# Refining a minibinder against a soft coral fibroblast growth factor

The starting design is an 85-residue helical minibinder, modelled against fibroblast growth factor 1 isoform X1 from Malacalcyonacea.

Target sequence: MNLIILTLTFYLQLLITRVSTLPLPRSKKAKTLPTTKASFPRIPSGQNGINISYPALLYIRHTGKFVKVTSNEINALTTKEDKHAELLLTARGKLVWTKYGFQRGISIQGKYSKTFVCMNSTGRVSLKKIFNKQKCLFYMKIHKNGYYTFRLVSNEKRFLGFKQNGETKLGHKTEYHHKAAWMVMQIKHS

Starting design: SSLVEAQRAIKSMDAKELEELAAEVAKHPKLNPDDRKILEAVAKRFKKARKRAEKSGSKKAKKEFKEVREALESLLLDIIFLLQN

A model of the two together, with the target as the first chain:
Amino acid sequence: MNLIILTLTFYLQLLITRVSTLPLPRSKKAKTLPTTKASFPRIPSGQNGINISYPALLYIRHTGKFVKVTSNEINALTTKEDKHAELLLTARGKLVWTKYGFQRGISIQGKYSKTFVCMNSTGRVSLKKIFNKQKCLFYMKIHKNGYYTFRLVSNEKRFLGFKQNGETKLGHKTEYHHKAAWMVMQIKHS
Amino acid sequence: SSLVEAQRAIKSMDAKELEELAAEVAKHPKLNPDDRKILEAVAKRFKKARKRAEKSGSKKAKKEFKEVREALESLLLDIIFLLQN
């Protein structure tokens, strides 16, 4: 084996390990999503944004299991081998500058059921066969600790979350700092 | 996950490396033209904010540079994620 190849492989492994194992210090426990006051020049609106779909699994920190979406059921109690654990995430529309940074709306759908994860006006998670921008679009935000949260675009105080028993949690009772809202996304490569 | 690793790598870059990354991403043929315009505008402002912070050293200039850096980081993370998937 070439000594240069061994050295480069070892160096890359050290860099990945160093980056992956660096602690993200928490000087304070934030109860709300961090905000920014930066502003940007207006950028002329062009075409509608994107519509890009990718298959993924959502692991729920609180249950230690995966999200399942069928035509009539959503819970966080399944395993990655369940076909209904496979979700279709779709990035939709334009990047928008918000007080939470640049964000783009994402819909969450059971890949096989074609059923969207949505929230009703009461904050209850519901399943819809037809996409609704007001109820079925979320901003995805990655934490410094590597978890994702999904916040309703139409109501910034509502988060997608699951109770420890795997049932959905009311969106208005779910917050950025709750483990019930913390998810790991695993992209399915085909 | 690769996205967590990408976020950590972006946050660890110095400002010049981040400017170069933004320039390379802006050239990507699959990048939506409206996203390209946003990225170019934010990257330009990042470069200006860096130069002001280096020249002035004022608390205001350093705060603006930090805020623009965070905006560029969030933008790059979203775009790179979609370009890789």
């Amino acid at each position: 084996m070439n000594l240069i190849i061994l050295t480069l492989t070892f160096y890359l492994q050290l860099l990945i390990t160093r980056v992956s194992t660096l602690p993200l210090p928490r000087s304070k426990k934030a109860k709300t999503l961090p905000t920014t006051k930066a502003s940007f020049p207006r950028i002329p609106s062009g075409q509608n944004g994107i519509n890009i779909s990718y298959p993924a699994l959502l692991y729920i920190r609180h249950t230690g299991k995966f999200v399942k979406v069928t035509s009539n059921e959503i819970n966080a109690l399944t395993t990655k081998e369940d076909k209904h654990a496979e979700l279709l995430l779709t990035a939709r529309g334009k990047l928008v500058w918000t007080k939470y940074g640049f964000q783009r709306g994402i819909s969450i759908q059971g890949k096989y059921s074609k059923t969207f994860v949505c929230m009703n006006s009461t904050g209850r998670v519901s399943l819809k066969k037809i996409f609704n921008k007001q109820k079925c679009l979320f901003y995805m935000k990655i934490h410094k600790n590597g978890y994702y949260t999904f916040r309703l675009v139409s109501n910034e105080k509502r988060f997608l979350g699951f109770k420890q028993n795997g049932e959905t949690k009311l969106g208005h009772k779910t917050e950025y700092h709750h483990k019930a809202a913390w998810m790991v996304m695993q992209i399915k490569h085909s | 996950s690769s996205l967590v690793e990408a976020q950590r790598a972006i946050k660890s870059m110095d400002a010049k490396e981040l400017e170069e990354l933004a320039a390379e991403v802006a050239k990507h043929p699959k990048l939506n033209p409206d996203d390209r315009k946003i990225l170019e505008a934010v990257a330009k402002r990042f470069k200006k904010a860096r130069k002001r912070a280096e020249k002035s050293g004022s608390k205001k200039a350093k705060k603006e540079f930090k805020e623009v850096r965070e905006a560029l980081e969030s933008l790059l993370l979203d775009i790179i994620f979609l370009l890789q998937n």

Binder helices 3 and 4 cover a hydrophobic patch formed by the target's Phe40, Ile43, Leu95, Trp97 and Phe102. Beside it, binder Asp35 and Asp78 form salt bridges with target Arg104. Further along helix 4, Phe81 rests against the target's Tyr54, Met185 and Ile187, while helix 1 reaches target Ile142 and Tyr148.

All structures and outcomes here come from computational prediction, and none has been confirmed by experiment. Each trial alters the best design so far, and its changes are carried forward only if they improve on it.

## Trial 1: L3R/I38F/D78Q

L3R/I38F/D78Q gives a far poorer predicted binder, with no reliable placement on the target. Beforehand, binder Leu3 lies against target Tyr148, Ile38 against target Ile43 and Phe102, and Asp78 pairs with target Arg104. The changes put a charge at the first site, add bulk at the second and neutralize the third. Any of these could be responsible.

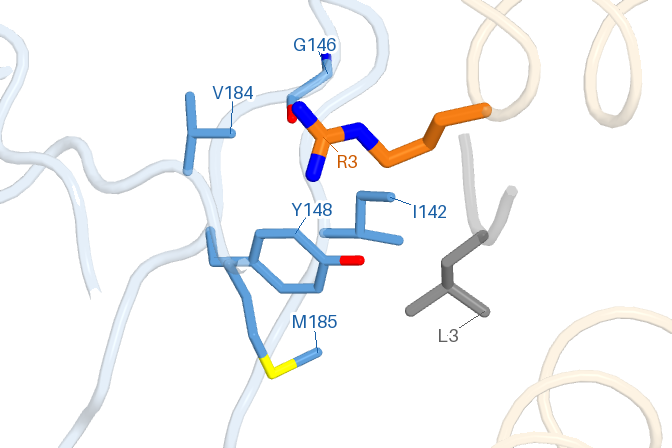
L3R is laid onto the earlier pose, with the old side chain gray, the new one orange and target residues, including Ile142 and Tyr148, blue. Throughout, dashed lines are the polar contacts of just the one model drawn; the text counts only contacts that most of the models share.

## Trial 2: R8E/S74D

With R8E/S74D, the design is a much poorer predicted binder and has no dependable pose. Binder Arg8 originally hydrogen bonds to the backbone of target Val19, and Ser74 to that of target Phe102. Carboxylates cannot donate hydrogen bonds as arginine and serine can, and a charge beside the hydrophobic patch may carry a further cost.

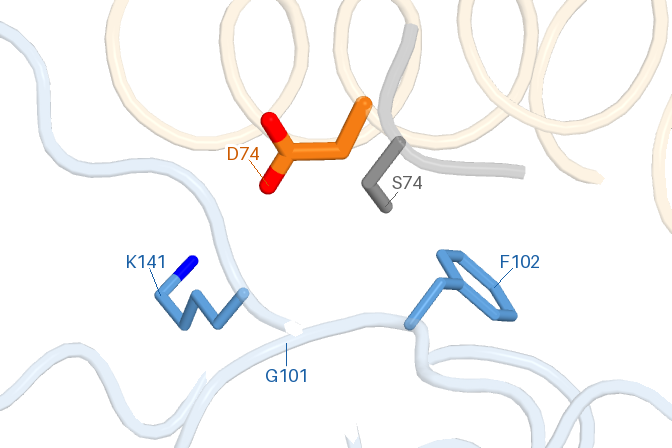
S74D is shown with target Gly101, Phe102 and Lys141.

## Trial 3: I38L/L75N/D78N

The I38L/L75N/D78N variant is a far poorer predicted binder, and its position is uncertain. In the starting design, Ile38 and Leu75 both meet target Phe102, with Leu75 also covering target Leu95. The changes reshape one hydrophobic side chain, make another polar and remove the charge that Asp78 offers target Arg104. Their effects cannot be separated.

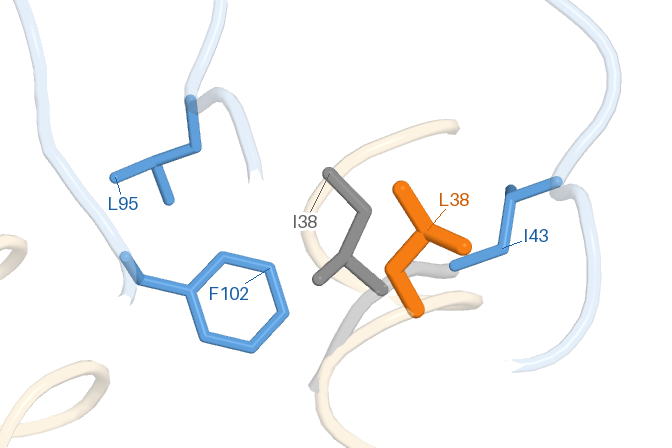
I38L is laid onto the earlier pose among target Ile43, Leu95 and Phe102.

## Trial 4: D34Q/D35E

D34Q/D35E makes a much poorer predicted binder, without a well-defined complex. Both positions lie in helix 3, where Asp34 hydrogen bonds to the backbone of target Gln47 and Asp35 pairs with target Arg104. Glutamate keeps the charge but is longer, so the salt bridge may depend on reach, although D34Q could also be the cause.

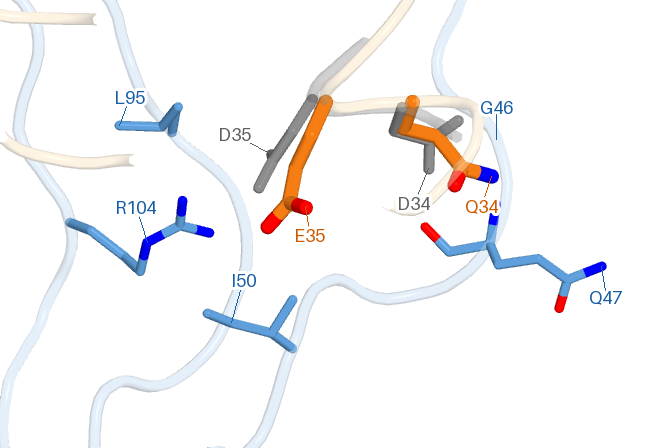
D34Q/D35E is overlaid on the earlier pose near target Gln47, Ile50 and Arg104.

## Trial 5: Q7F/D78T

Q7F/D78T yields a far poorer predicted binder, in a shifted pose. Where binder Gln7 meets only target Ile142, phenylalanine also reaches His143 and Lys144. Binder Thr78 stays against target Leu95 but trades the Arg104 salt bridge for a hydrogen bond to the target backbone at Phe102.

Binder Phe81 and Leu82 gain contacts, while Arg8, Asn32 and Ala71 lose their packing against target Val19, Ile50 and Phe102, respectively. Plausibly, the salt bridge helps hold the binder in register.

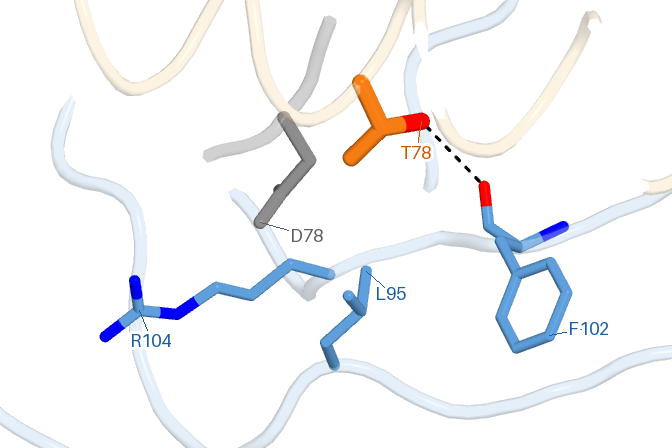
D78T appears beside target Leu95, Phe102 and Arg104.

## Trial 6: V4H/E5N/A71L

After V4H/E5N/A71L, the design is a much poorer predicted binder and cannot be placed reliably. Binder Val4 originally sits against target Gly146, and Glu5 only grazes target Ile16. Binder Ala71 fits among the target's Phe40, Trp97 and Phe102, where leucine may be too large, though the bulkier His4 could interfere too.

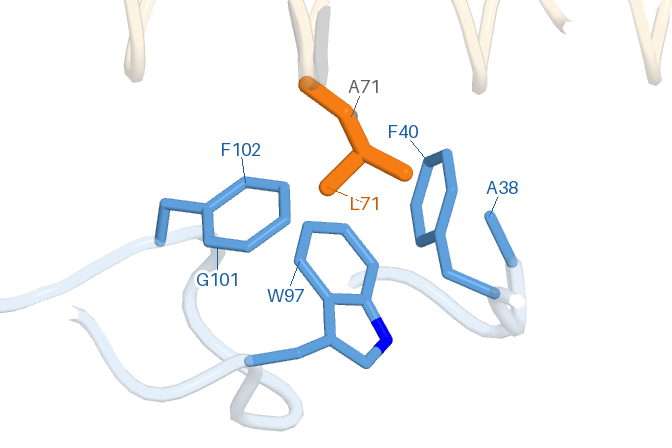
A71L is laid onto the earlier pose among target Phe40, Trp97 and Phe102.

## Trial 7: D35N/V42I/E67R

D35N/V42I/E67R produces a far poorer predicted binder with no clear pose. Binder Asp35 loses the charge that pairs with target Arg104, and Val42 grows where it meets target Phe40 and Phe102. Binder Glu67, which lightly brushes target Lys37 and its neighbours, becomes positive. Lost attraction, crowding and repulsion are all possible explanations.

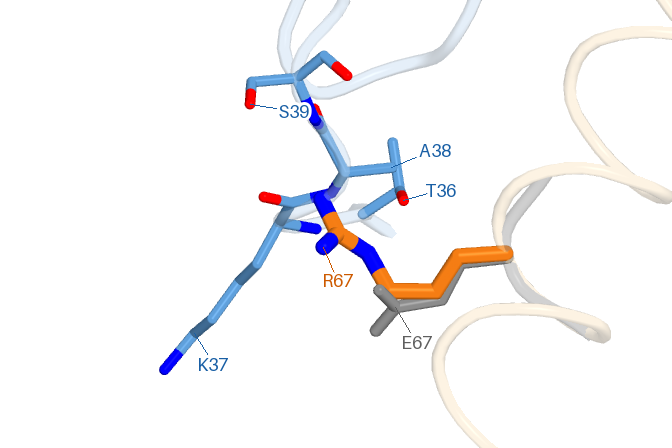
E67R is overlaid on the earlier pose beside target Thr36, Lys37, Ala38 and Ser39.

## Trial 8: D35E/E67Q

The D35E/E67Q pair gives a much poorer predicted binder, again without a trustworthy placement. This time the longer acid facing target Arg104 accompanies a change at binder Glu67, a marginal contact. Together with trial 4, this suggests that negative charge alone is not enough at position 35, though neither trial isolates it.

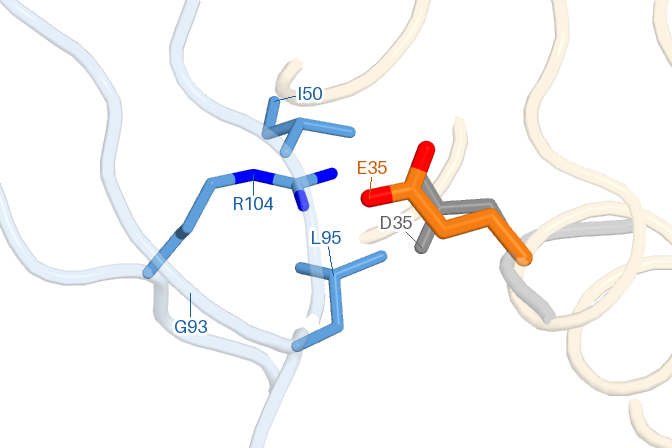
D35E is laid onto the earlier pose near target Ile50, Leu95 and Arg104.

## Trial 9: V4L/D35Q

V4L/D35Q is a far poorer predicted binder whose pose is unresolved. Leucine adds bulk where binder Val4 meets target Gly146. Glutamine is both longer than Asp35 and neutral, so it cannot reproduce the salt bridge to target Arg104, which probably contributes to the decline.

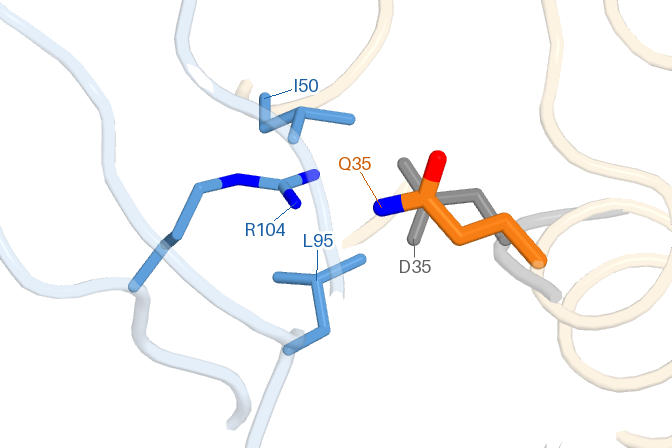
D35Q is overlaid on the earlier pose with target Ile50, Leu95 and Arg104.

## Trial 10: Q7Y/E17Q

Q7Y/E17Q gives a better predicted binder, and both changes are carried forward. Binder Tyr7 keeps glutamine's contact with target Ile142 and extends along His143 and Lys144, as suits a broad aromatic ring. Position 17, in helix 2, has no lasting target contact before or after, so tyrosine is the likelier contributor, though it is not tested alone. Phenylalanine reaches the same residues in trial 5, where D78T may mask a benefit.

Elsewhere, binder His28 meets target Leu8, Phe81 exchanges target Ile187 for Met140, and Leu82 gains a backbone hydrogen bond to target Tyr54. Binder Ile79 and Leu82 lose contact with target Leu95 and Ala91, respectively.

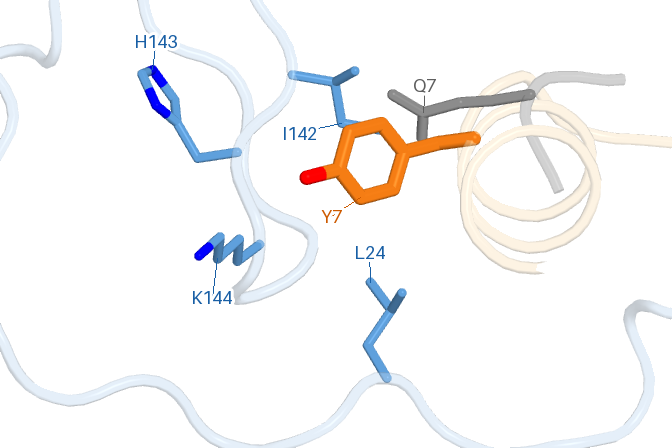
Q7Y is shown with target Leu24, Ile142, His143 and Lys144.

## Trial 11: R8E/D35S

Adding R8E/D35S makes a much poorer predicted binder with no reliable pose. In the best design so far, Arg8 only skims target Leu22, Pro23 and Leu24, whereas Asp35 touches target Leu95 and pairs with Arg104. The short, neutral serine is the stronger suspect, but R8E also features in the decline of trial 2.

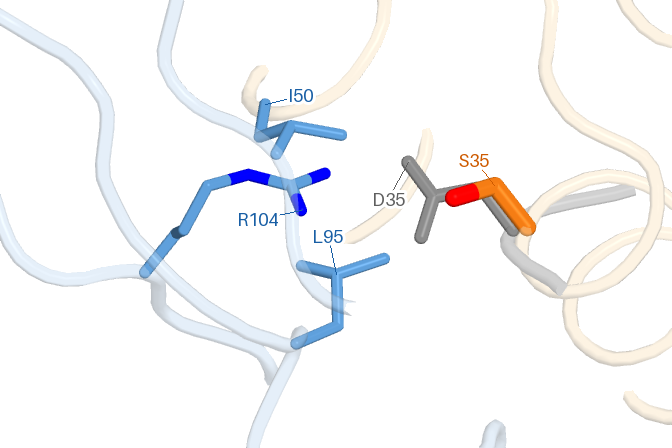
D35S is laid onto the earlier pose beside target Ile50, Leu95 and Arg104.

## Trial 12: Y7T/D35S

Y7T/D35S leaves a far poorer predicted binder, its placement uncertain. Threonine is probably too short to span target Ile142 to Lys144 as Tyr7 does, and serine offers target Arg104 no opposing charge. Every replacement of binder Asp35 accompanies a large decline, though always alongside another change.

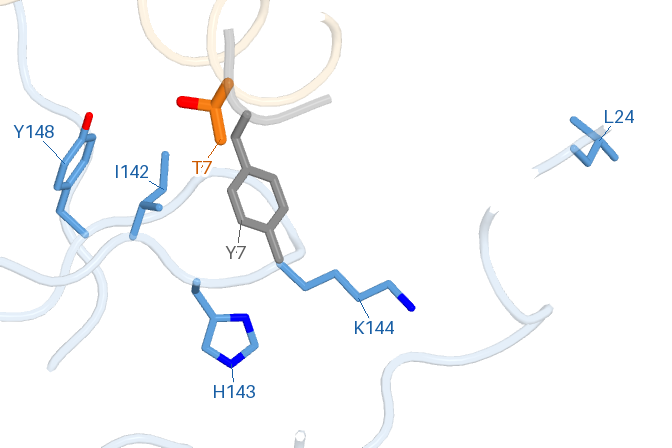
Y7T appears with target Ile142, His143, Lys144 and Tyr148.

## Trial 13: N32D/E67D/D78V

With N32D/E67D/D78V, the design is a poorer predicted binder. Binder residue 32 loosens its contact with target Ile50, while residue 67 stays against target Ala38. Binder Val78 still meets target Leu95 but gives up the packing and salt bridge with Arg104.

Binder Leu21 gains target Leu12, and Leu82 moves from target Ile50 to Ile52 and Arg104. A modelled complex can therefore survive without Asp78, but the new contacts apparently do not repay the losses.

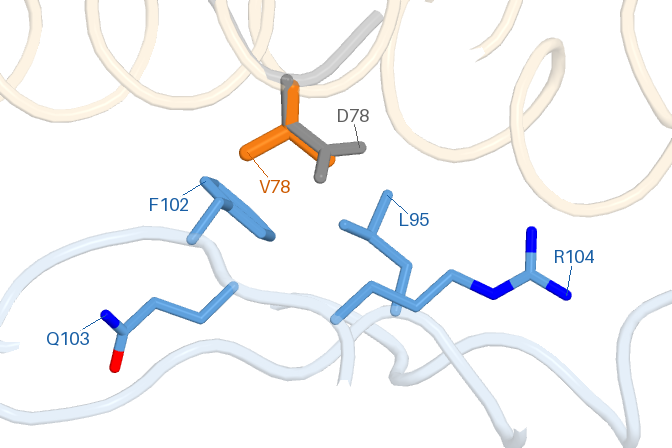
D78V is shown beside target Leu95, Phe102, Gln103 and Arg104.

## Trial 14: S1D/L75A/Q84M

S1D/L75A/Q84M is a better predicted binder and becomes the best design so far. Binder Ser1 only grazes target Ile16, whereas aspartate hydrogen bonds to target Tyr148. Binder Ala75 keeps leucine's contact with target Phe102 but no longer reaches Leu95. Position 84 stays marginal, brushing target Leu12 instead of Ile16.

Binder Ile79, Phe81 and Leu82 regain target Leu95, Ile187 and Ala91, respectively. Meanwhile, Asp35 leaves target Leu95, and Leu82 and Asn85 lose their links to target Tyr54. The new hydrogen bond may help, or alanine may let helix 4 settle differently.

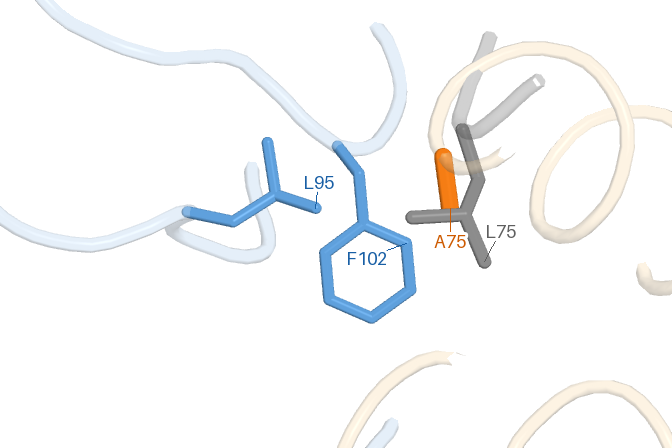
L75A appears with target Leu95 and Phe102.

## Trial 15: F81N/L82P

F81N/L82P gives a much poorer predicted binder, lacking a defined pose. Binder Phe81 had covered target Tyr54, Met185 and Ile187, and Leu82 had met target Ala91 and Arg104. Asparagine is a small, polar substitute on a hydrophobic surface, and proline probably distorts helix 4 because its backbone cannot donate a hydrogen bond.

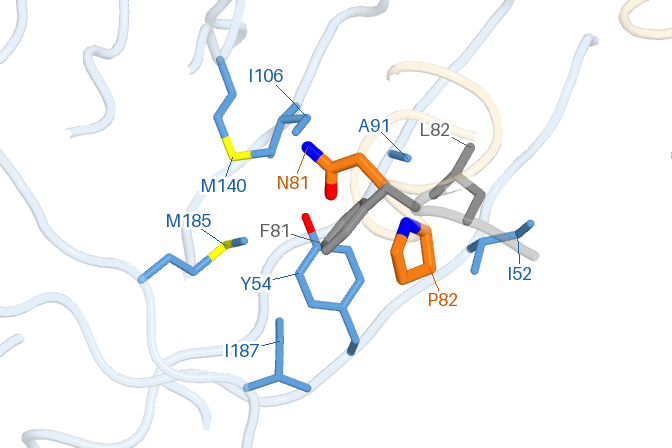
F81N/L82P is laid onto the earlier pose near target Tyr54, Ala91, Met185 and Ile187.

## Trial 16: R45E/F81P

The R45E/F81P variant is a far poorer predicted binder and cannot be positioned with confidence. Binder Arg45 had hydrogen bonded to the backbone of target Ser39 and rested against Phe40, an arrangement glutamate is unlikely to reproduce. Proline removes the Phe81 ring from the target's strands and may also disrupt the helix.

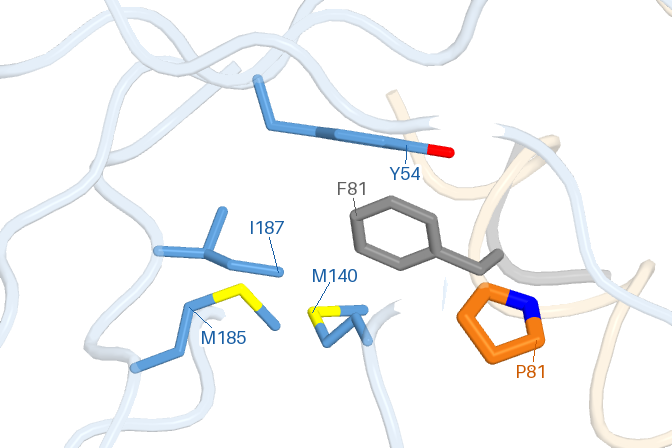
F81P is shown with target Tyr54, Met140, Met185 and Ile187.

## Trial 17: E24Q/N85Q

E24Q/N85Q makes a better predicted binder, and both changes are kept. At the binder's C terminus, Asn85 meets target Ile187, whereas the longer glutamine lies against target Tyr54. Binder Leu82 also picks up target Ile52. This local repacking may explain the gain. Position 24 has no persistent contact in either form, but removing its charge could matter indirectly.

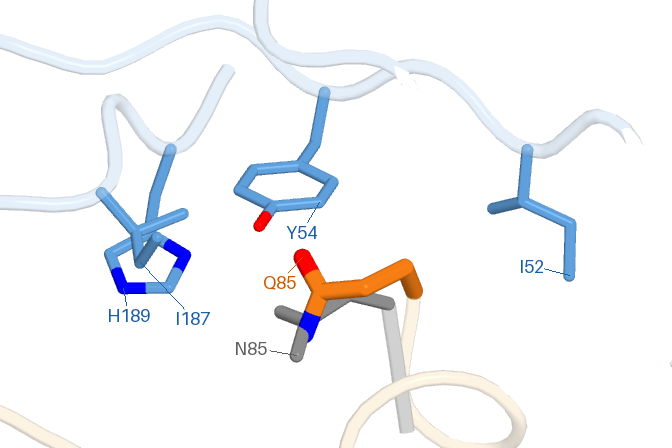
N85Q appears beside target Ile52, Tyr54, Ile187 and His189.

## Trial 18: A6M/E67D

A6M/E67D gives a comparable predicted binder, so neither change is kept. Binder Met6 just reaches target Ile16, where alanine had no regular contact. Binder Glu67 had touched target Lys37 and Ala38 and hydrogen bonded to the latter's backbone. Aspartate loses that bond and touches target Thr36 and Ala38, while binder Asp34 gains packing against target Gln47. These differences may be minor or may offset each other.

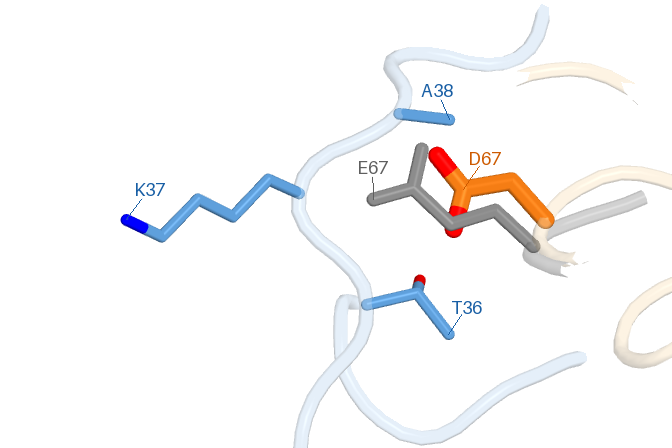
E67D is shown with target Thr36, Lys37 and Ala38.

## What this target wants from a binder

The best design overall comes from trial 17 and carries S1D/Q7Y/E17Q/E24Q/L75A/Q84M/N85Q. It is a far better predicted binder than the start, with a confidently modelled interface.

Final design: DSLVEAYRAIKSMDAKQLEELAAQVAKHPKLNPDDRKILEAVAKRFKKARKRAEKSGSKKAKKEFKEVREALESALLDIIFLLMQ

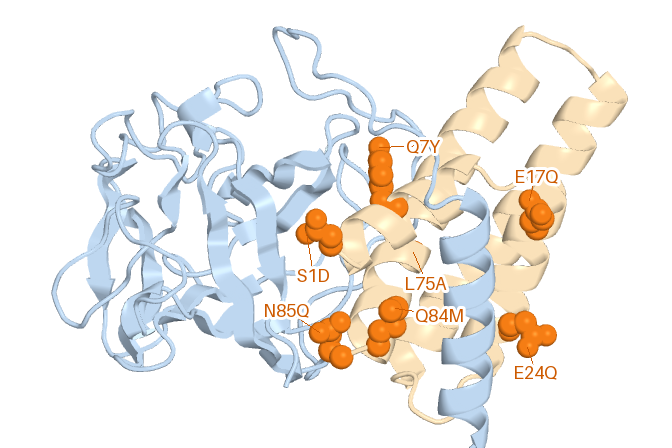
The final complex shows the target in pale blue and the binder in pale orange, with side chains that differ from the start as orange spheres.

The predictions favor aspartates at binder positions 35 and 78, both paired with target Arg104. Around target Phe40, Leu95 and Phe102, they favor hydrophobic side chains of modest size: binder Ile38, Val42, Ala71, Ala75 and Ile79. Binder Arg45 and Ser74 add hydrogen bonds to the target backbone, while Phe81 and Leu82 supply larger nonpolar groups against the target's strands.

At the edges, the favored design has an aromatic Tyr7 along target Ile142 to Lys144 and Gln85 against target Tyr54. Binder position 67 appears to accept either acidic residue.

The predictions argue against replacing Asp35, even with glutamate, or neutralizing Asp78. They also disfavor variants that add bulk or polarity at the hydrophobic patch, reverse the charge of Arg8 or Arg45, or put proline in helix 4. Because every trial combines changes, these preferences are inferences, best supported at the repeatedly tested Asp35 and Asp78.